Interviewer: The target is a CheY chemotaxis protein or CheY-like receiver domain from Bacteroidota.

Target sequence: MPVSGPILIVDNDLEDQEFISAILKEIDPAINTHCFHDGQDALVYLVTTPQQPFLILCDVKMEGMNGLELRAHINDNDFLRKKSIPFVFFSDYATQENVTKAYDLTVQGFFEKANTHDGLKAQLELAVNYWKACLHPNRYFIT

Starting minibinder sequence: MSESEDLKEELRERVEELLKLARDLKNLLIKKAGGDDEKIRKAENIYEAFAERAEEIIDEAKDPEEAIEEIEILVEFAEELLERNQ

Modelled complex:
Amino acid sequence: MPVSGPILIVDNDLEDQEFISAILKEIDPAINTHCFHDGQDALVYLVTTPQQPFLILCDVKMEGMNGLELRAHINDNDFLRKKSIPFVFFSDYATQENVTKAYDLTVQGFFEKANTHDGLKAQLELAVNYWKACLHPNRYFIT
Amino acid sequence: MSESEDLKEELRERVEELLKLARDLKNLLIKKAGGDDEKIRKAENIYEAFAERAEEIIDEAKDPEEAIEEIEILVEFAEELLERNQ
């Protein structure tokens, strides 16, 4: 199944944003990405976009609204929660506390970023291909 | 005034309310930016995102009631962001 909406990259590190975007294009050249420096920028986009994002790849540790706060805000807002956008953490800082909190907020996955291009690409392939293989919610938000 | 004209006026009022909140949020974020050009640009982009979405809602809505409902979601969100950044 094709990627049926943009992939959002919410990460404070511009180099990581660029690496992830480039790897996603290697995986599927049709993928469009939107990058956000913090959770508030991503949240404004989610509320104002006419598009239906395919996947959110979010860092946990960010200045301003961090990833856990962003996820909590999405859960607490009926409009955003009902968009049913898969939310996966992709972070350098995978502590037991953060992983537990993330899954308490019902995220759809948590990766600790690999430190090599091949490792990072393998992780991103898993995340993207999983949702491409699923009956993705975007198929059902037509009316 | 007809019901349709009443709803169009209500829509105008709700859009004006939204744009005021978004402008207030932008101005607050610019004040907090302390001259940081990137933060100023982000604040301007936030205002434009709300304004552009409001225009799309008006252009695409089947009727004024639908548009009002969608604008109200944006109003509530802008209010929350404004409070968060106080």
């Amino acid at each position: 199944m094709p990627v049926s909406g943009p992939i959002l990259i919410v990460d404070n590190d511009l180099e990581d944003q660029e690496f992830i975007s480039a790897i996603l294009k290697e995986i599927d050249p049709a993928i469009n990405t939107h990058c956000f420096h913090d959770g508030q920028d991503a949240l404004v986009y989610l509320v104002t976009t006419p598009q239906q994002p395919f996947l959110i790849l979010c860092d946990v540790k960010m200045e301003g609204m961090n990833g856990l706060e962003l996820r909590a805000h999405i859960n607490d807002n009926d409009f955003l929660r009902k968009k049913s956008i898969p939310f996966v953490f992709f972070s350098d800082y995978a502590t037991q506390e953060n992983v537990t909190k993330a899954y308490d907020l019902t995220v759809q996955g948590f990766f600790e970023k690999a430190n090599t291009h091949d490792g990072l690409k393998a992780q991103l392939e898993l995340a993207v291909n999983y949702w491409k293989a699923c009956l993705h919610p975007n198929r059902y938000f037509i009316t | 005034m007809s019901e349709s004209e009443d709803l169009k006026e209500e829509l105008r009022e709700r859009v004006e309310e939204l744009l005021k909140l978004a402008r207030d949020l932008k101005n607050l974020l610019i004040k907090k930016a302390g001259g940081d050009d990137e933060k100023i640009r982000k604040a301007e982009n936030i205002y434009e995102a709300f304004a552009e979405r409001a225009e799309e809602i008006i252009d695409e809505a089947k009727d004024p009631e639908e548009a009002i409902e969608e604008i109200e979601i944006l109003v509530e969100f802008a209010e929350e962001l404004l409070e968060r950044n106080q």

Designer: All structures and outcomes here are computed, not measured by experiment.

Interviewer: What happens to affinity when p.Phe77Ile is introduced into the binder?

Designer: Predicted affinity holds steady. Phe77, in the binder's third helix, rests against the target's Leu43 and Val47, while the smaller isoleucine keeps only Val47. This hydrophobic patch apparently doesn't require an aromatic ring. The parent sequence is unchanged.

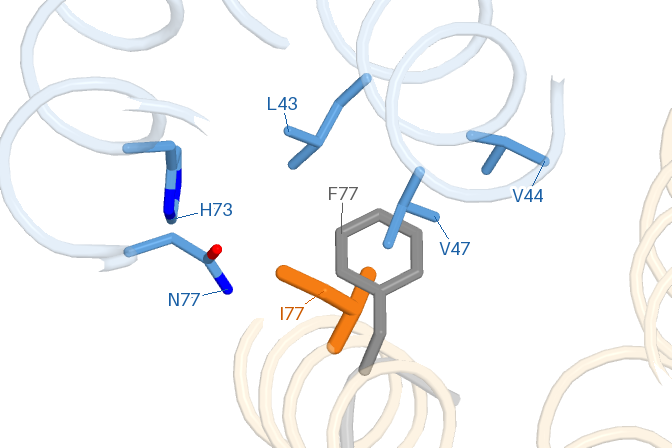
Binder substitution p.Phe77Ile near the target's Leu43 and Val47, with the old side chain gray, the new one orange and target residues blue. Only one of the repeated predictions is pictured each time, with dashes for its possible hydrogen bonds; the discussion ignores those that don't recur across predictions.

Interviewer: With p.Ile46Thr and p.Ile73Gly together, would the complex be more or less stable?

Designer: Much less stable, the prediction says. In the binder's second helix, Thr46 still meets the target's Val44, but is more polar than isoleucine. In the third, Gly73 gives up isoleucine's contact with the target's Phe79. Either change could be responsible, and neither is kept.

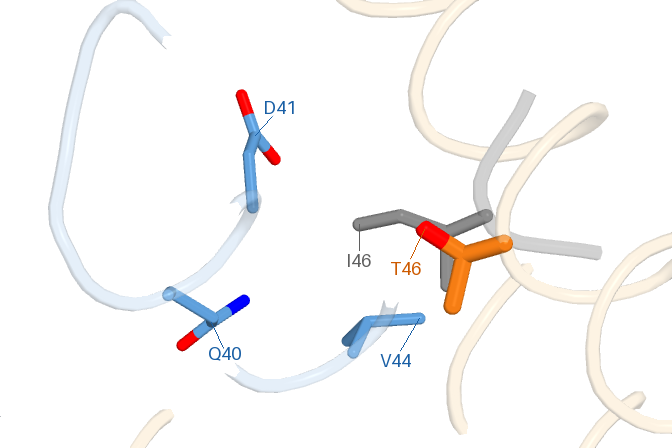
Binder substitution p.Ile46Thr beside the target's Gln40, Asp41 and Val44.

Interviewer: How does a mutant with p.Ile46Leu and p.Leu74Ile stack up against the parent sequence?

Designer: Far behind on predicted binding. In the parent sequence, Ile46 lies against the target's Val44, and Leu74 grazes its Val47 and Thr48. Both substitutions preserve hydrophobicity but move a branch, so shape may matter. The mutant can't be placed reliably, which leaves the cause open.

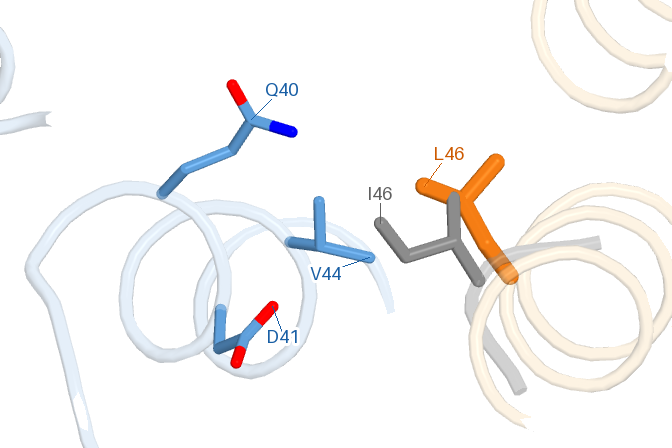
Binder substitution p.Ile46Leu beside the target's Gln40, Asp41 and Val44.

Interviewer: What do p.Glu56Asp and p.Phe77Tyr do to affinity?

Designer: Predicted affinity falls sharply. The binder's Glu56 only brushes the target's Pro50, while tyrosine would bring a hydroxyl toward the target's nonpolar Leu43 and Val47. Burying that group could be costly, but the mutant's binding position is too uncertain to tell, and the pair is dropped.

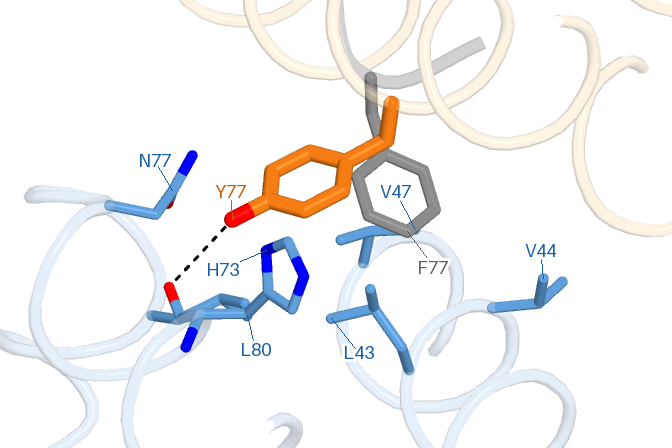
Binder substitution p.Phe77Tyr near the target's Leu43, Val47 and Asn77.

Interviewer: Would p.Leu74Met with p.Phe77Ile make the complex more or less stable?

Designer: Far more stable, as modelled. Met74 settles against the target's Val47, which leucine hardly reached, and Ile77 covers both that valine and the target's Leu43. The binder's Arg84 also gains a hydrogen bond to the backbone of the target's Gly64. Since p.Phe77Ile alone was neutral, I infer that the long, flexible methionine matters, perhaps helped by its smaller neighbor. This becomes the parent sequence.

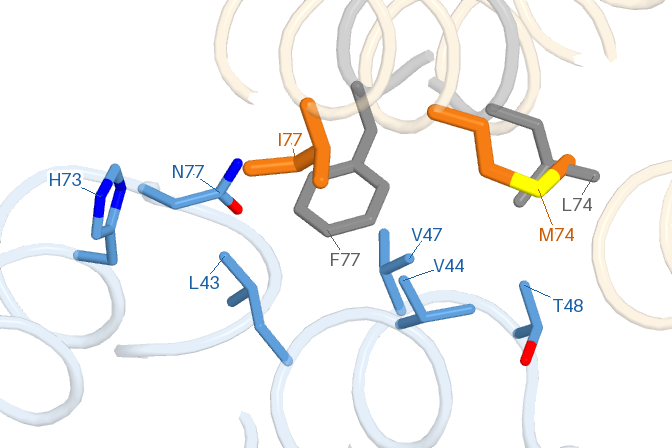
Binder substitutions p.Leu74Met and p.Phe77Ile with the target's Leu43, Val47 and Thr48.

Interviewer: How does p.Met74Ala compare with that parent sequence?

Designer: It is predicted to trail by a long way. Alanine scarcely reaches the target's Val47, and although the binder's Phe50 picks up contact there, that seems not to compensate. This single substitution supports the need for reach at binder position 74, so methionine stays.

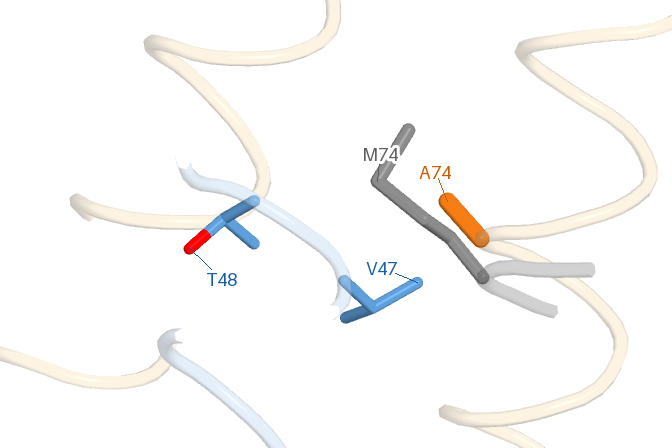
Binder substitution p.Met74Ala opposite the target's Val47 and Thr48.

Interviewer: What happens to affinity with p.Arg53Glu and p.Leu81Lys?

Designer: Computed affinity drops steeply. In the parent sequence, Arg53 leans on the target's Thr48, and Leu81 on its Gln40. One substitution reverses a charge and the other puts a charge at a hydrophobic position. Either might disrupt the fit, but there is no dependable model of this complex, and both are discarded.

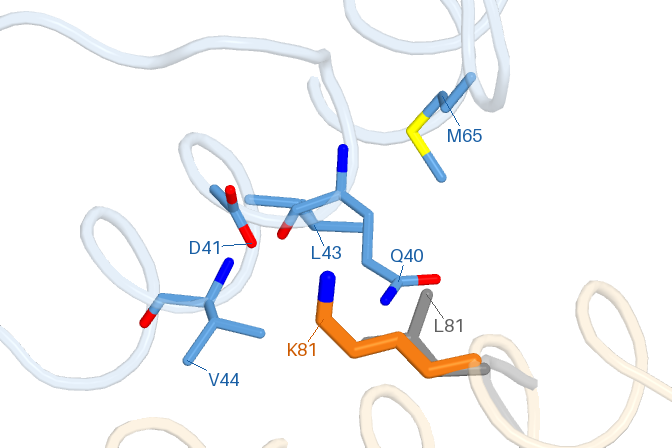
Binder substitution p.Leu81Lys, laid onto the earlier design's pose, near the target's Gln40, Leu43 and Met65.

Interviewer: If p.Glu80Leu went into the binder, would the complex be more or less stable?

Designer: More stable, by prediction. Glu80, on the third helix, hydrogen-bonds to the target's His73, whereas leucine lies against that histidine. An exposed hydrogen bond competes with water, so covering the ring with a nonpolar side chain may be worth more. Leu80 joins the parent sequence.

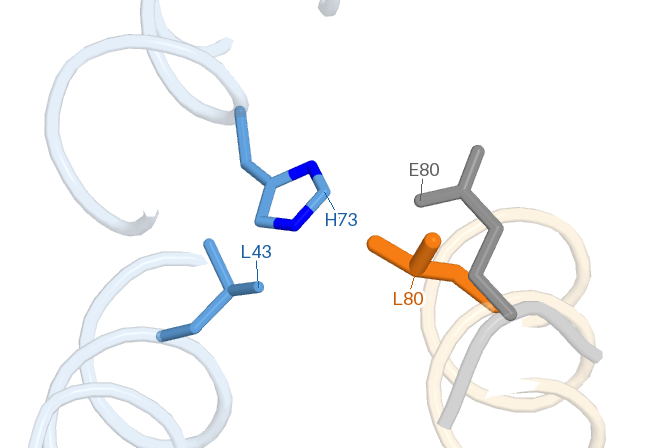
Binder substitution p.Glu80Leu with the target's Leu43 and His73.

Interviewer: Where does p.Glu70Gln stand against the parent sequence?

Designer: Roughly level in predicted binding. Neither glutamate nor glutamine at this third-helix position makes lasting contact with the target, which may be why removing the charge does little. It isn't adopted here.

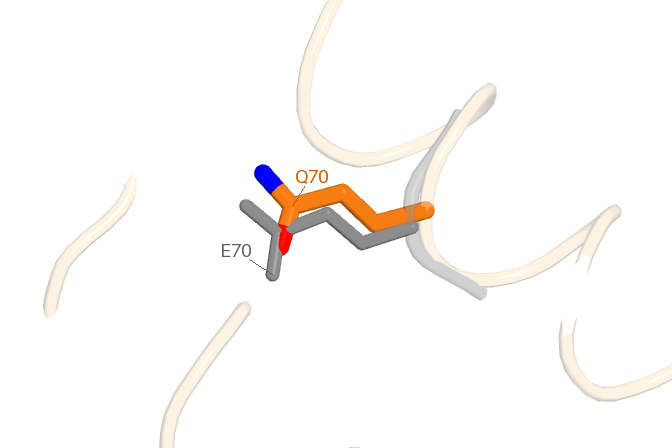
Binder substitution p.Glu70Gln, with no target residue close enough to be drawn.

Interviewer: How does affinity respond to p.Phe50Tyr with p.Leu80Ile?

Designer: It is predicted to fall. The binder's Tyr50 keeps phenylalanine's contacts with the target's Val44 and Thr48, and Ile80 still meets the target's His73. However, the binder's Met74 loses the target's Val47. The added hydroxyl or the altered branching may disturb the fit, so the parent sequence stands.

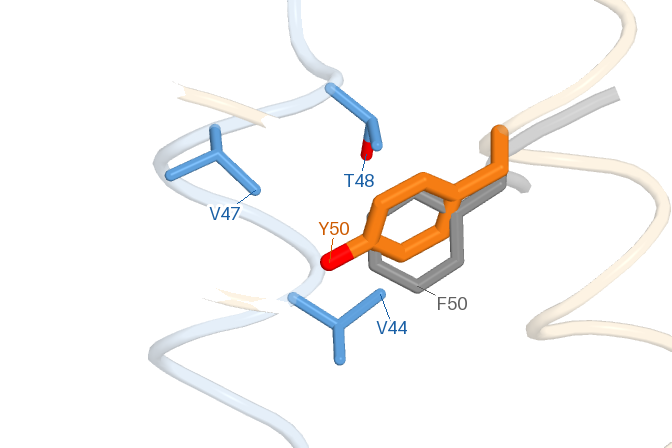
Binder substitution p.Phe50Tyr facing the target's Val44, Val47 and Thr48.

Interviewer: Would p.Val15Ala leave the complex more or less stable?

Designer: About equally stable in the prediction. Position 15 is in the binder's first helix, and neither side chain engages the target, so there is probably little to gain or lose at the interface. Valine is retained.

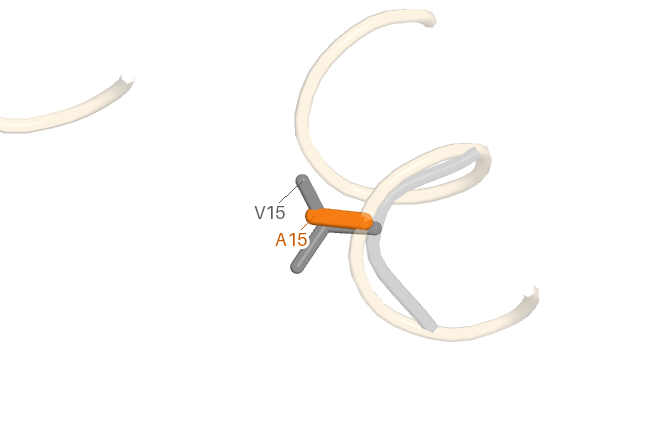
Binder substitution p.Val15Ala, with no target residue near enough to be shown.

Interviewer: How do p.Glu70Gln and p.Ile73Gly together stack up against the parent sequence?

Designer: Ahead of it on predicted binding. Gln70 now reaches the target's Phe79, previously contacted by the binder's Ile73, and the Gly73 backbone hydrogen-bonds to the target's Asn77. The binder's Ile77 also meets that asparagine, while its Phe50 shifts from the target's Val44 to Val47.

Glutamine alone was neutral, so glycine seems to be needed, perhaps letting the helix approach more closely. Yet glycine also appeared in the much poorer mutant with p.Ile46Thr, so its value may depend on its surroundings. Both substitutions enter the parent sequence.

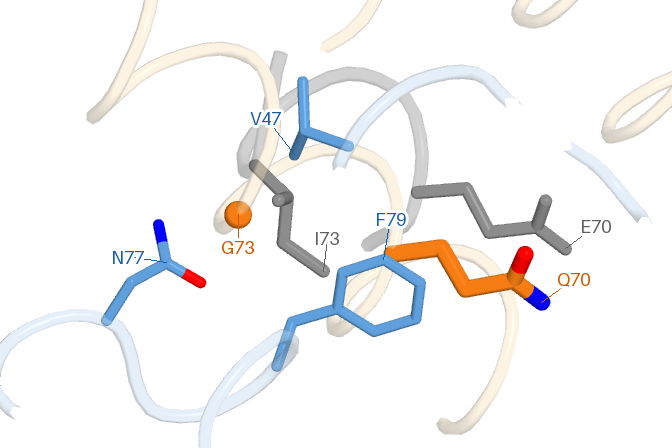
Binder substitutions p.Glu70Gln and p.Ile73Gly with the target's Val47, Asn77 and Phe79.

Interviewer: What happens to affinity when p.Arg84Lys is introduced?

Designer: Modelled affinity holds steady. Near the end of the third helix, lysine preserves arginine's salt bridge to the target's Glu69 and its contact with the target's Met65. The hydrogen bond to the target's Gly64 backbone disappears, apparently at little cost. Arginine remains.

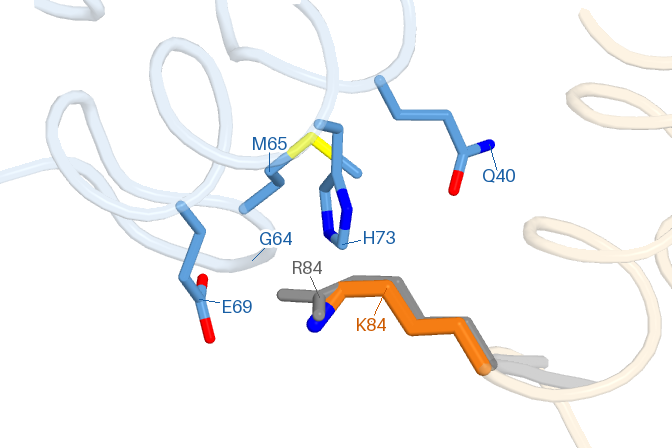
Binder substitution p.Arg84Lys near the target's Gly64, Met65 and Glu69.

Interviewer: And with p.Arg84Met, is the complex more or less stable?

Designer: About equally stable, as computed. Methionine gives up both the salt bridge and the hydrogen bond, but lies against the target's Gln40 and Met65. All three side chains are long and reach that Met65, which suggests this contact may matter more than charge. The parent sequence stays as it is.

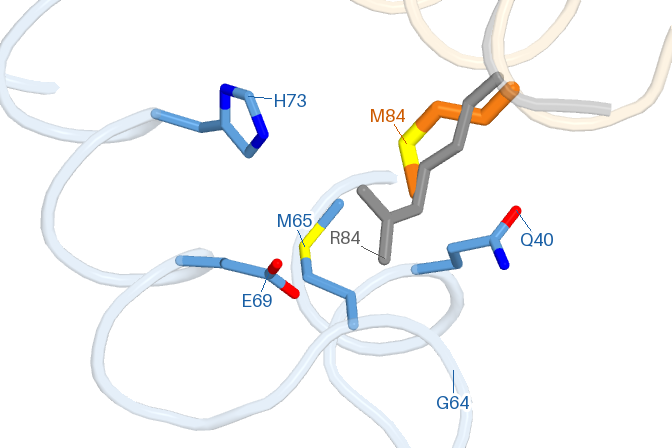
Binder substitution p.Arg84Met near the target's Gln40, Met65 and Glu69.

Interviewer: How does a mutant carrying p.Met74Phe and p.Asn85Ala compare?

Designer: It falls behind in predicted binding. Phe74 extends beyond the target's Val47 to its Thr48 and Phe79, but Ala85 loses asparagine's hydrogen bond to the target's Gln40. The rigid ring may fit poorly, or the lost bond may outweigh the wider contact. Neither is carried forward.

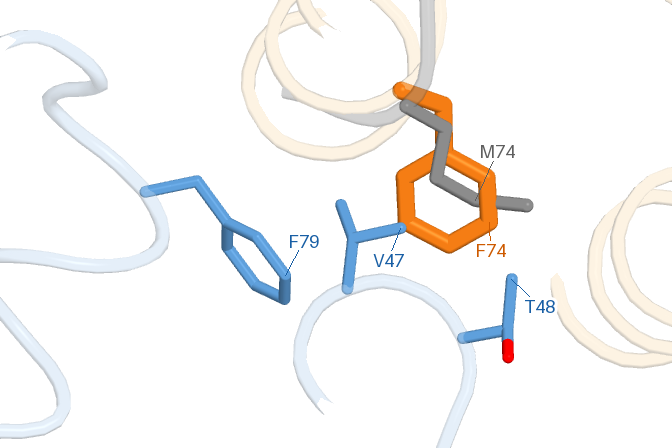
Binder substitution p.Met74Phe with the target's Val47, Thr48 and Phe79.

Interviewer: What do p.Arg53Tyr and p.Leu80Ile do to affinity?

Designer: Predicted affinity falls. Tyr53 adds the target's Val47 and Thr49 to arginine's contacts with Thr48 and Pro50. The binder's Ile80 keeps the target's His73, and its Ile77 gains the target's Leu80. Those contacts don't explain the decline. Both mutants containing p.Leu80Ile fare worse, which casts suspicion on it, though it never appears alone. The pair is set aside.

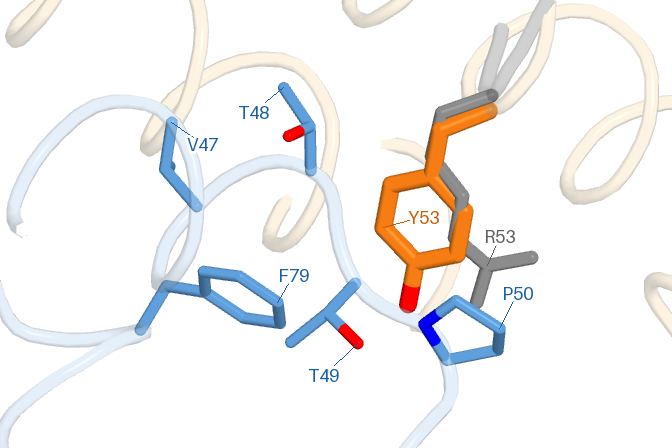
Binder substitution p.Arg53Tyr beside the target's Val47, Thr48, Thr49 and Pro50.

Interviewer: Would p.Ala49Ser with p.Arg53Gln make the complex more or less stable?

Designer: Stability is predicted to be about equal. Both binder positions still touch the target's Thr48, and Gln53 trades contact with the target's Pro50 for a hydrogen bond to its Thr49 backbone. The binder's Ile57 and Met74 gain the target's Phe79, and its Glu76 hydrogen-bonds to the target's Asn77, but its Ile46 loses the target's Val44. These shifts may cancel out, and the parent sequence is kept.

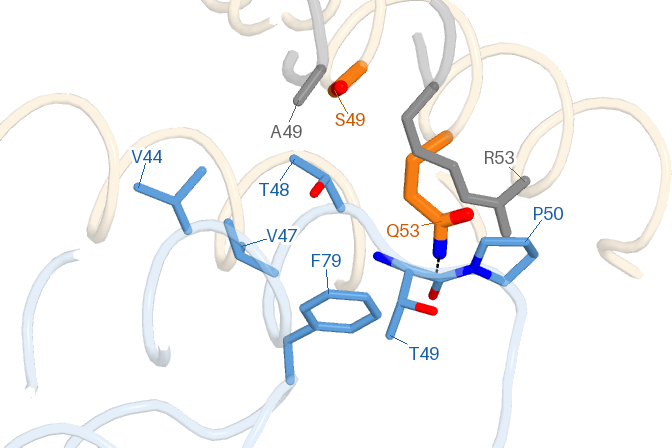
Binder substitutions p.Ala49Ser and p.Arg53Gln with the target's Thr48, Thr49 and Pro50.

Interviewer: Which design is best overall?

Designer: The one carrying p.Glu70Gln, p.Ile73Gly, p.Leu74Met, p.Phe77Ile and p.Glu80Leu. It is predicted to bind far better than the starting design, with a confidently modelled interface.

Final sequence: MSESEDLKEELRERVEELLKLARDLKNLLIKKAGGDDEKIRKAENIYEAFAERAEEIIDEAKDPEEAIEQIEGMVEIAELLLERNQ

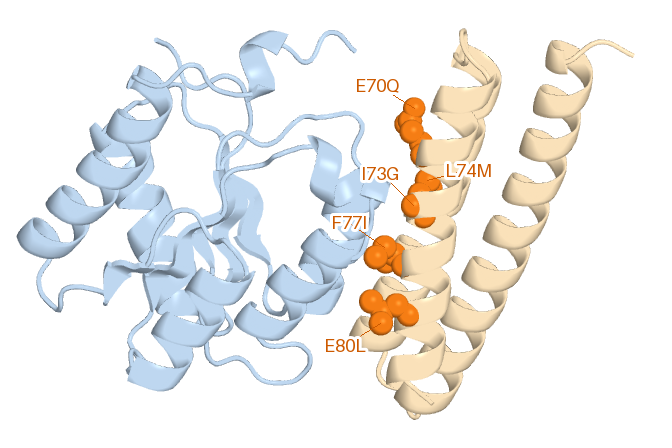
The whole final complex, with the target pale blue, the binder pale orange and side chains that differ from the start as orange spheres.

Interviewer: What does this target want from a binder?

Designer: The predictions favor a nonpolar center over the target's Leu43, Val44, Val47 and Thr48. The binder's third helix supplies a long, flexible Met74 beside a compact Ile77, while its second contributes Ile46, Ala49 and Phe50. They also favor leucine at binder position 80 against the target's His73, and Gly73 paired with Gln70 facing the target's Asn77 and Phe79.

Around that center, the binder's Lys42 forms a salt bridge with the target's Asp41, and its Leu81 and Asn85 meet the target's Gln40. Binder position 84 accepts a long side chain, charged or not, against the target's Met65. Position 53 holds arginine by the target's Thr48 and Pro50, but tolerates glutamine alongside Ser49.

The clearest thing to avoid is shortening the binder's Met74 to alanine. The predictions also argue, from paired substitutions only, for caution with threonine or leucine at binder position 46, tyrosine at 50, 53 or 77, isoleucine at 74 or 80, Glu53 with Lys81, and Phe74 with Ala85. Overall they favor side chains shaped to fit, since wider contact alone does not reliably improve predicted binding.